Designing a minibinder against a Bacillus GTP pyrophosphokinase

The target is a GTP pyrophosphokinase from the Bacillus cereus group, possibly a single domain of it.

Target sequence: MLLSKQALDKREILISKSKRIAFALEKATELHFGQVRKASKYSFMEHPIAVAYTLLIAGASEELIIAGILHDTVEDTSYTLKQLSEDFGNSVAILVASNTEKKYNEDGRERSWDDRKLDTIIGMSTKTPEEIMLLIADKLDNIVSLQHIAKTVEFQGEKFNKYFKRGINDQIWYFVEISKRLKINTNTPDFFYVYLDEVEKFVAEYKNRI

Starting binder, 73 residues: MEEELTPKEKENALKLTEELQEAGVEFNKLDSEGKLTPEKKEEYYQEAADIYDKYEGKGSKYFEEKIEANKNQ

Modelled complex:
Amino acid sequence: MLLSKQALDKREILISKSKRIAFALEKATELHFGQVRKASKYSFMEHPIAVAYTLLIAGASEELIIAGILHDTVEDTSYTLKQLSEDFGNSVAILVASNTEKKYNEDGRERSWDDRKLDTIIGMSTKTPEEIMLLIADKLDNIVSLQHIAKTVEFQGEKFNKYFKRGINDQIWYFVEISKRLKINTNTPDFFYVYLDEVEKFVAEYKNRI
Amino acid sequence: MEEELTPKEKENALKLTEELQEAGVEFNKLDSEGKLTPEKKEEYYQEAADIYDKYEGKGSKYFEEKIEANKNQ
């Protein structure tokens, strides 16, 4: 199946919002052509649609919603920040850059998982509110997806690290470290509390399996 | 939010993205099964380019460039 029922409904809502959002979905679909979500039969587009919809419901700006749609295009495709800025403007490019991991050192060697995740964790203290919203919307979909994958892999007798560089304990560590640095106040978006609840669920489920 | 889509523009955008995703998932399925020959790859890239033309999309050059790159393999 190409997209889940929920993703189809979310895409229709997003496309209807503006020509720029519709174009961003068209561009992301083009750039992610032939990509599927890890351990899944669904299109990779499940993820950017879910992220963008979360931001839409939170009342995010058009630019932030578009950044949600495009947030993996530079990281996972040949699309560059220069091309993104030309197509969607510098504000969108800055937001996407804030959520794009540096995968390679200047010498071309791949950076470690630890270094990449520490960049994100340490960098949270200097992110703008919109950059934090993008990060949390992204990680919320990631943790929900990983919970499903962890259960599916276990029932099929496969190993979790077949699909991911690090085991489930390291993934939990990463989500917990993000949650510790998340500032909560009267203006906190509702989905931040959902992220915190999902982290707690993921921790509890792993602990209960020991 | 900027300018909204007309009903026709909305219909085209939904159909374009739906059909493009269908082709992309089938492309990946064949690749994962070891059945994605250069000829099949070009077939899917051409189908993608045709979908853009059918629904008046603005990104059709992307898949035309993929076809050309595939010939240089």

The site spans a helical stretch of the target from R11 to L31 and nearby residues, including L2, L3, F33, G34, S43, M45 and E62. All structures and outcomes here are computed predictions, and binding was never measured. Each step applies substitutions to the template, the best design so far.

Problem 1. What does E9L+K10L do in the binder's first helix?

Solution. The predicted effect is strongly negative. Binder E9 forms a salt bridge with target K19, and K10 hydrogen-bonds to target S16. Leucine can do neither, and the model cannot place the variant reliably. Either substitution could be responsible.

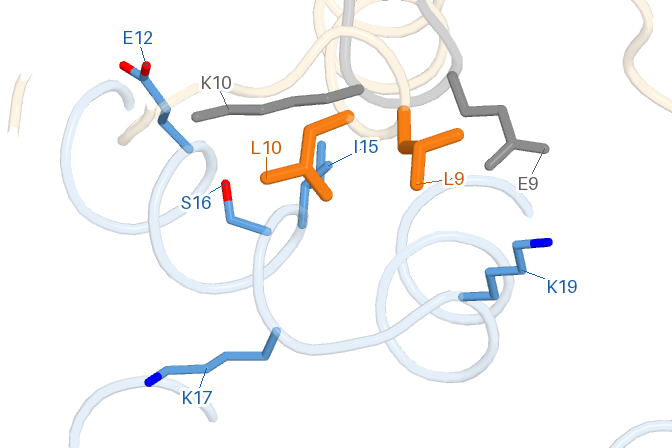
E9L+K10L overlaid on the earlier pose near target E12, S16 and K19, with old side chains gray, new ones orange and target residues blue. Each close-up shows one of several predicted models, with close polar atoms joined by dashes; a bond that most other predictions lack is treated as absent in the text.

Problem 2. How does Y62K, in the third helix, fare?

Solution. The variant is far less likely to bind, by the model, and has no dependable pose. Binder Y62 rests against target E30 and L31. Lysine might pair with the glutamate, but probably cannot replace the ring's broad packing surface.

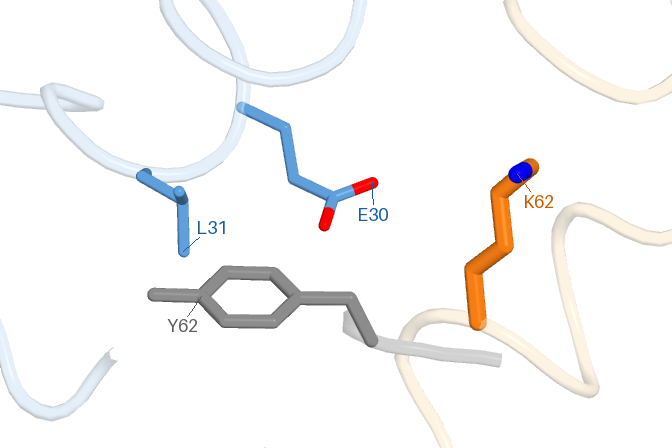
Y62K overlaid on the earlier pose, with target E30 and L31.

Problem 3. What follows from E2S in the N-terminal loop?

Solution. It is expected to enhance affinity greatly. Binder E2 only grazes target K17, S18 and E62. Serine sits against target R20 and hydrogen-bonds to E62 through both backbone and side chain. A small, neutral residue plausibly approaches that acid more easily than another acid can. E2S enters the template.

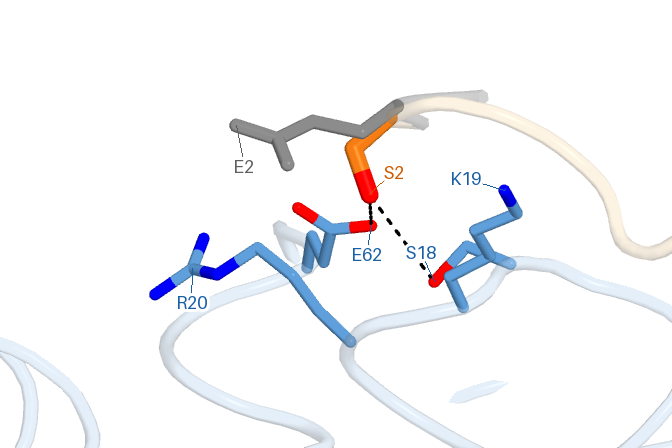
E2S with target S18, K19, R20 and E62.

Problem 4. What happens with E3P+E9S, spanning that loop and the first helix?

Solution. Predicted affinity falls sharply, and no reliable pose emerges. Both binder glutamates form salt bridges with target K19, and E3 also makes a backbone-to-backbone hydrogen bond with it. The pair removes both charges, and proline lacks a backbone NH, though the individual costs cannot be separated.

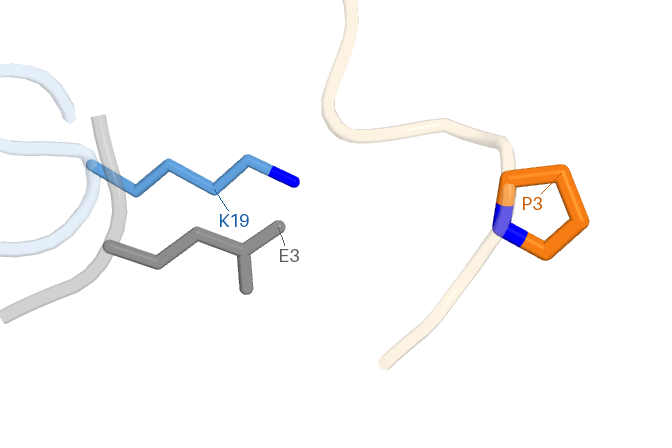
E3P overlaid on the earlier pose, with target K19.

Problem 5. Does Y62K behave differently as part of E4K+Y62K?

Solution. The predicted effect is again strongly negative, with the pose uncertain. Binder E4, a loop residue, only brushes target S16 through K19, and lysine adds positive charge near that basic stretch. Since Y62K alone is already costly, the share of E4K is unknown.

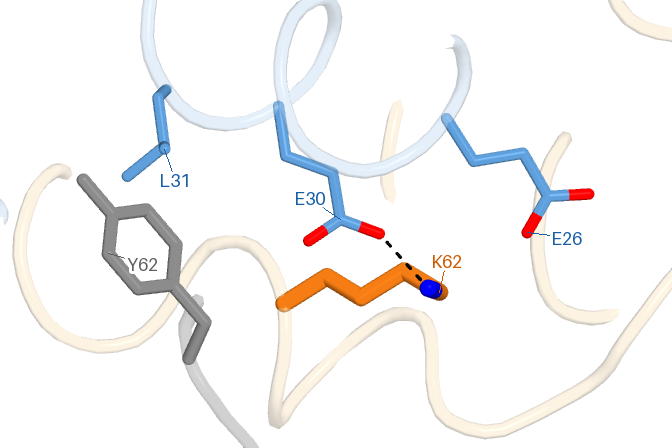
Y62K with target E26, E30 and L31.

Problem 6. What does A23M do in the first helix?

Solution. Predicted affinity is essentially unchanged. Alanine and methionine both lie against target F33, and the longer side chain finds no new partner. The template keeps A23.

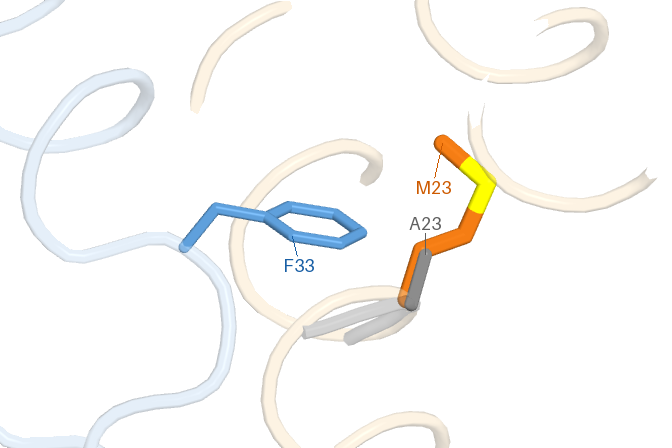
A23M with target F33.

Problem 7. How does E18R, in the same helix, fare?

Solution. It is expected to reduce affinity greatly, and the model settles on no trustworthy pose. Binder E18 makes only glancing contact with target R11. Reversing its charge may create repulsion there, so even a marginal position can be sensitive.

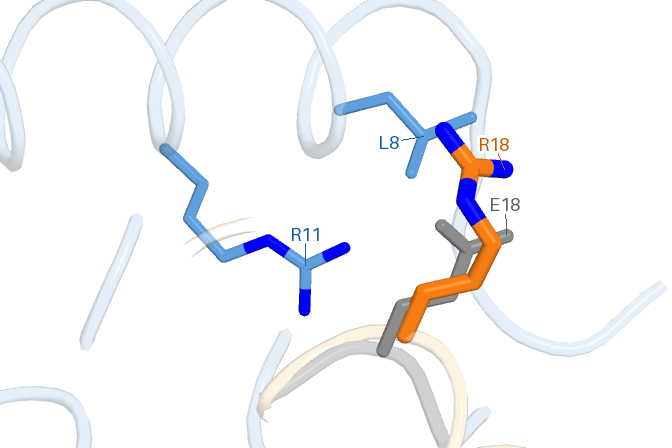
E18R overlaid on the earlier pose, with target L8 and R11.

Problem 8. What is the effect of Q21I, midway along the first helix?

Solution. By the model, the variant is much more likely to bind. In the template, Q21 touches target L3 and S43 and hydrogen-bonds to R11. Isoleucine gives up that bond and nestles against target L3, T29 and M45, while binder L14 gains a backbone hydrogen bond to R11. This largely nonpolar patch appears to prefer a hydrocarbon to an amide. Q21I is carried forward.

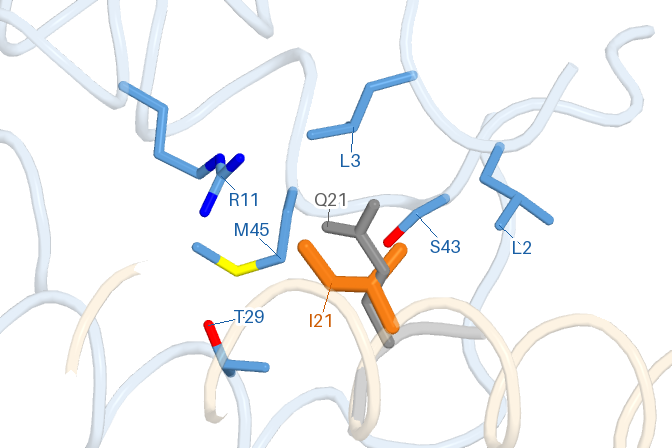
Q21I with target L3, R11, T29, S43 and M45.

Problem 9. What does K10R change in the first helix?

Solution. The predicted effect is neutral. Binder K10 now has a salt bridge with target E12 and a hydrogen bond to S16. Arginine keeps only the hydrogen bond, suggesting that this salt bridge is dispensable. K10 stays.

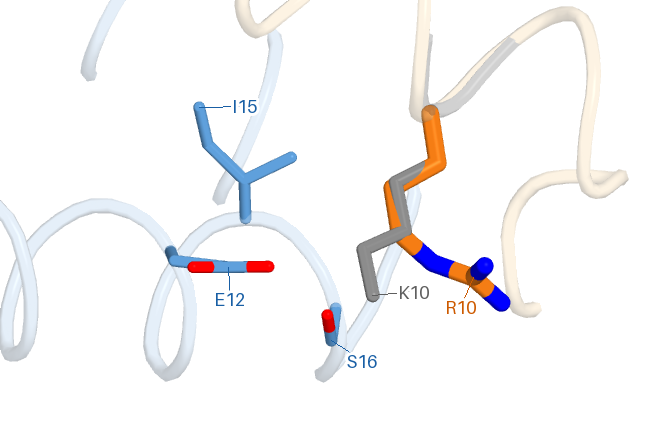
K10R with target E12, I15 and S16.

Problem 10. What comes of N28A+E56G, in the first and second helices?

Solution. The variant is about as likely to bind as the template, by the model. Binder N28 hydrogen-bonds to the backbone of target G34 and touches G34 and V36, whereas alanine only touches G34. Neither residue at binder position 56 has a lasting target contact, and K10 gains packing against target S16. The pair is not adopted.

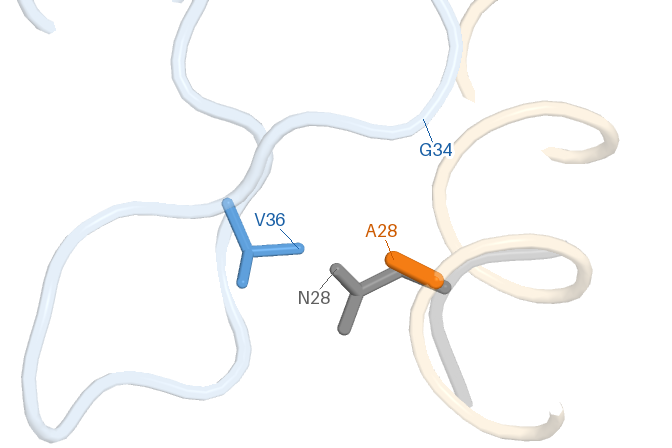
N28A with target G34 and V36.

Problem 11. What about N28V on its own?

Solution. Here the predicted effect is strongly negative. Valine still meets target G34 and V36 but loses the hydrogen bond. Alanine loses it too, without harm alongside E56G, so the contacts do not explain the difference. Valine's branched shape may fit poorly at this spot.

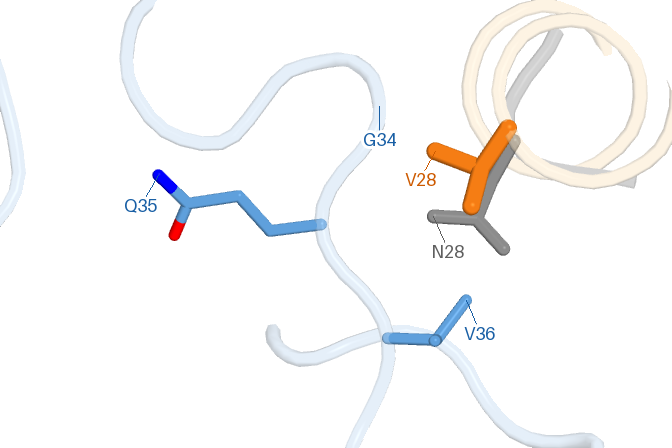
N28V with target G34, Q35 and V36.

Problem 12. How does S2H fare in the N-terminal loop?

Solution. A large drop in affinity is expected. Binder S2 hydrogen-bonds to target S18 and E62 and lies against R20, while histidine merely leans on S18. Binder L5 also loses contact with S18, although T17 gains target T29. Like the original glutamate, histidine may be too large here.

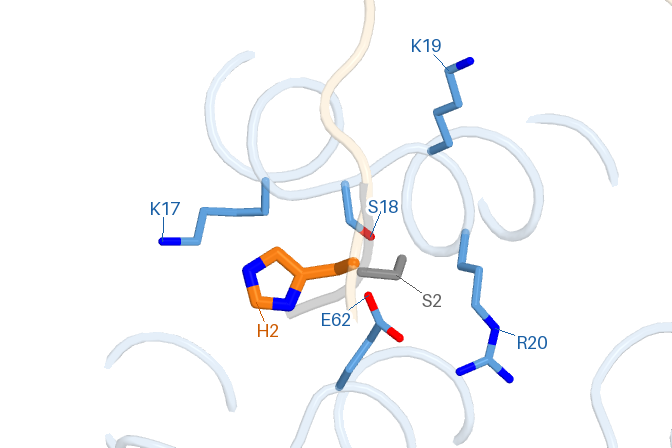
S2H with target S18, R20 and E62.

Problem 13. What does E3Y do one position along?

Solution. The model makes binding far less likely. Tyrosine keeps the backbone hydrogen bond and packing with target K19 but loses the salt bridge. Binder M1 also slips off target I21 and E62, and S2 off R20. The acid seems to help hold the whole loop in place.

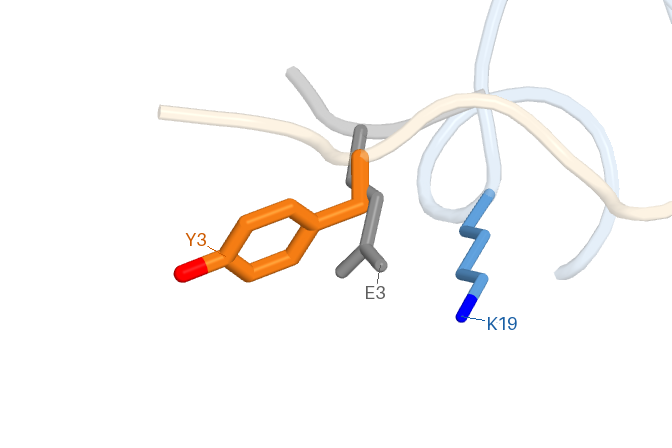
E3Y with target K19.

Problem 14. What follows from E4R in the same loop?

Solution. It is expected to reduce affinity markedly. Where binder E4 only skims the surface, arginine brings a positive charge close to target K17. Binder L5 loses target S18, and L14 loses its backbone bond to R11. Repulsion is a likely cause, and may also apply to E4K.

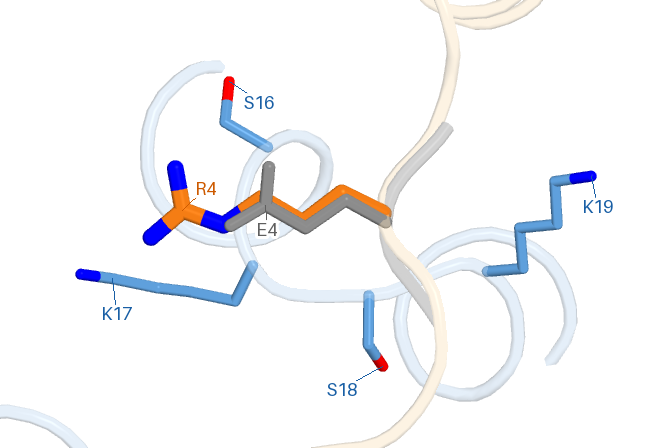
E4R with target S16, K17, S18 and K19.

Problem 15. What happens with V25I+Y44L, in the first and second helices?

Solution. The predicted effect is positive. Binder I25 contacts target L2 and S43 as valine does, and L44, like tyrosine, hardly reaches target F33. Binder T17 gains packing on target T29, and F27 on G34. The helix may seat more closely, but neither substitution can be credited alone. Both join the template.

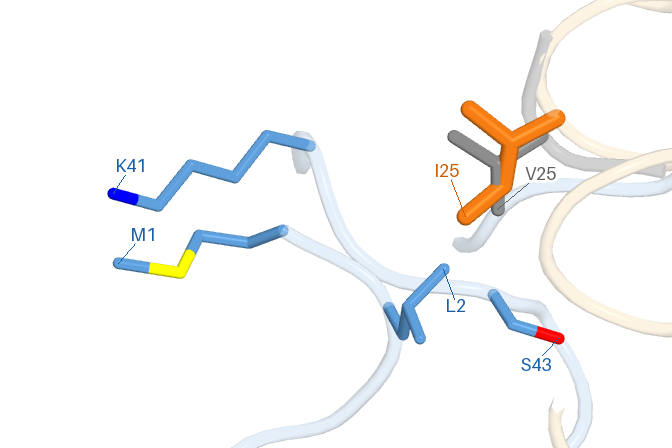
V25I with target M1, L2, K41 and S43.

Problem 16. How does F63R, in the third helix, fare?

Solution. Binding becomes much less likely, by the model. Binder F63 packs against target E30 and F33, whereas arginine holds no stable contact. Binder Y62 also loses target L31, though Y52 gains packing on E30. As at position 62, a ring seems more useful than a charge complementary to E30.

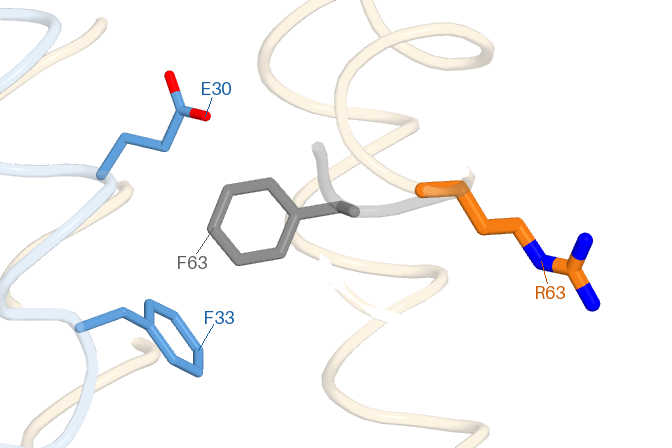
F63R with target E30 and F33.

The best design overall carries E2S+Q21I+V25I+Y44L. It has a confidently modelled interface and is predicted to be far more likely to bind than the starting binder.

Final sequence: MSEELTPKEKENALKLTEELIEAGIEFNKLDSEGKLTPEKKEELYQEAADIYDKYEGKGSKYFEEKIEANKNQ

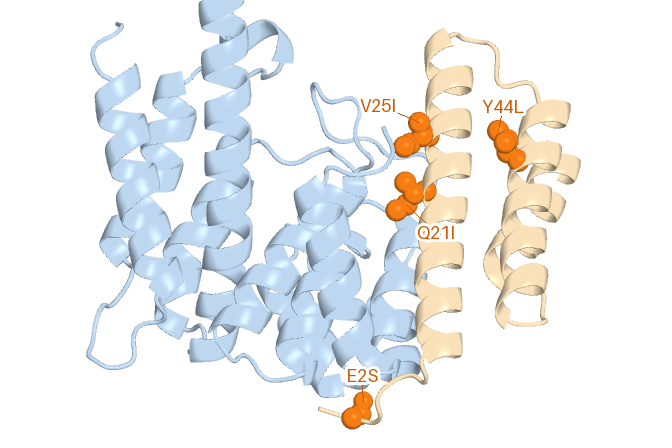
The final complex, with the target pale blue, the binder pale orange and side chains that differ from the start as orange spheres.

The predictions favor an N-terminal loop with a small hydrogen-bonding residue at binder position 2, facing target E62, and an acid at position 3 for target K19. Binder E9 also pairs with K19, though it is never tested alone. Along the first helix, they favor isoleucine at 21 against target L3, T29 and M45 and, as a pair, I25 with the second helix's L44. Aromatic rings at binder 62 and 63 suit target E30, L31 and F33.

Arginine at binder 10 and methionine at 23 are tolerated without predicted gain. The model disfavors bulk at binder 2, loss of the acid at 3, valine at 28, basic residues at 62 or 63, and positive charge at 4 or 18, near target K17 and R11 respectively.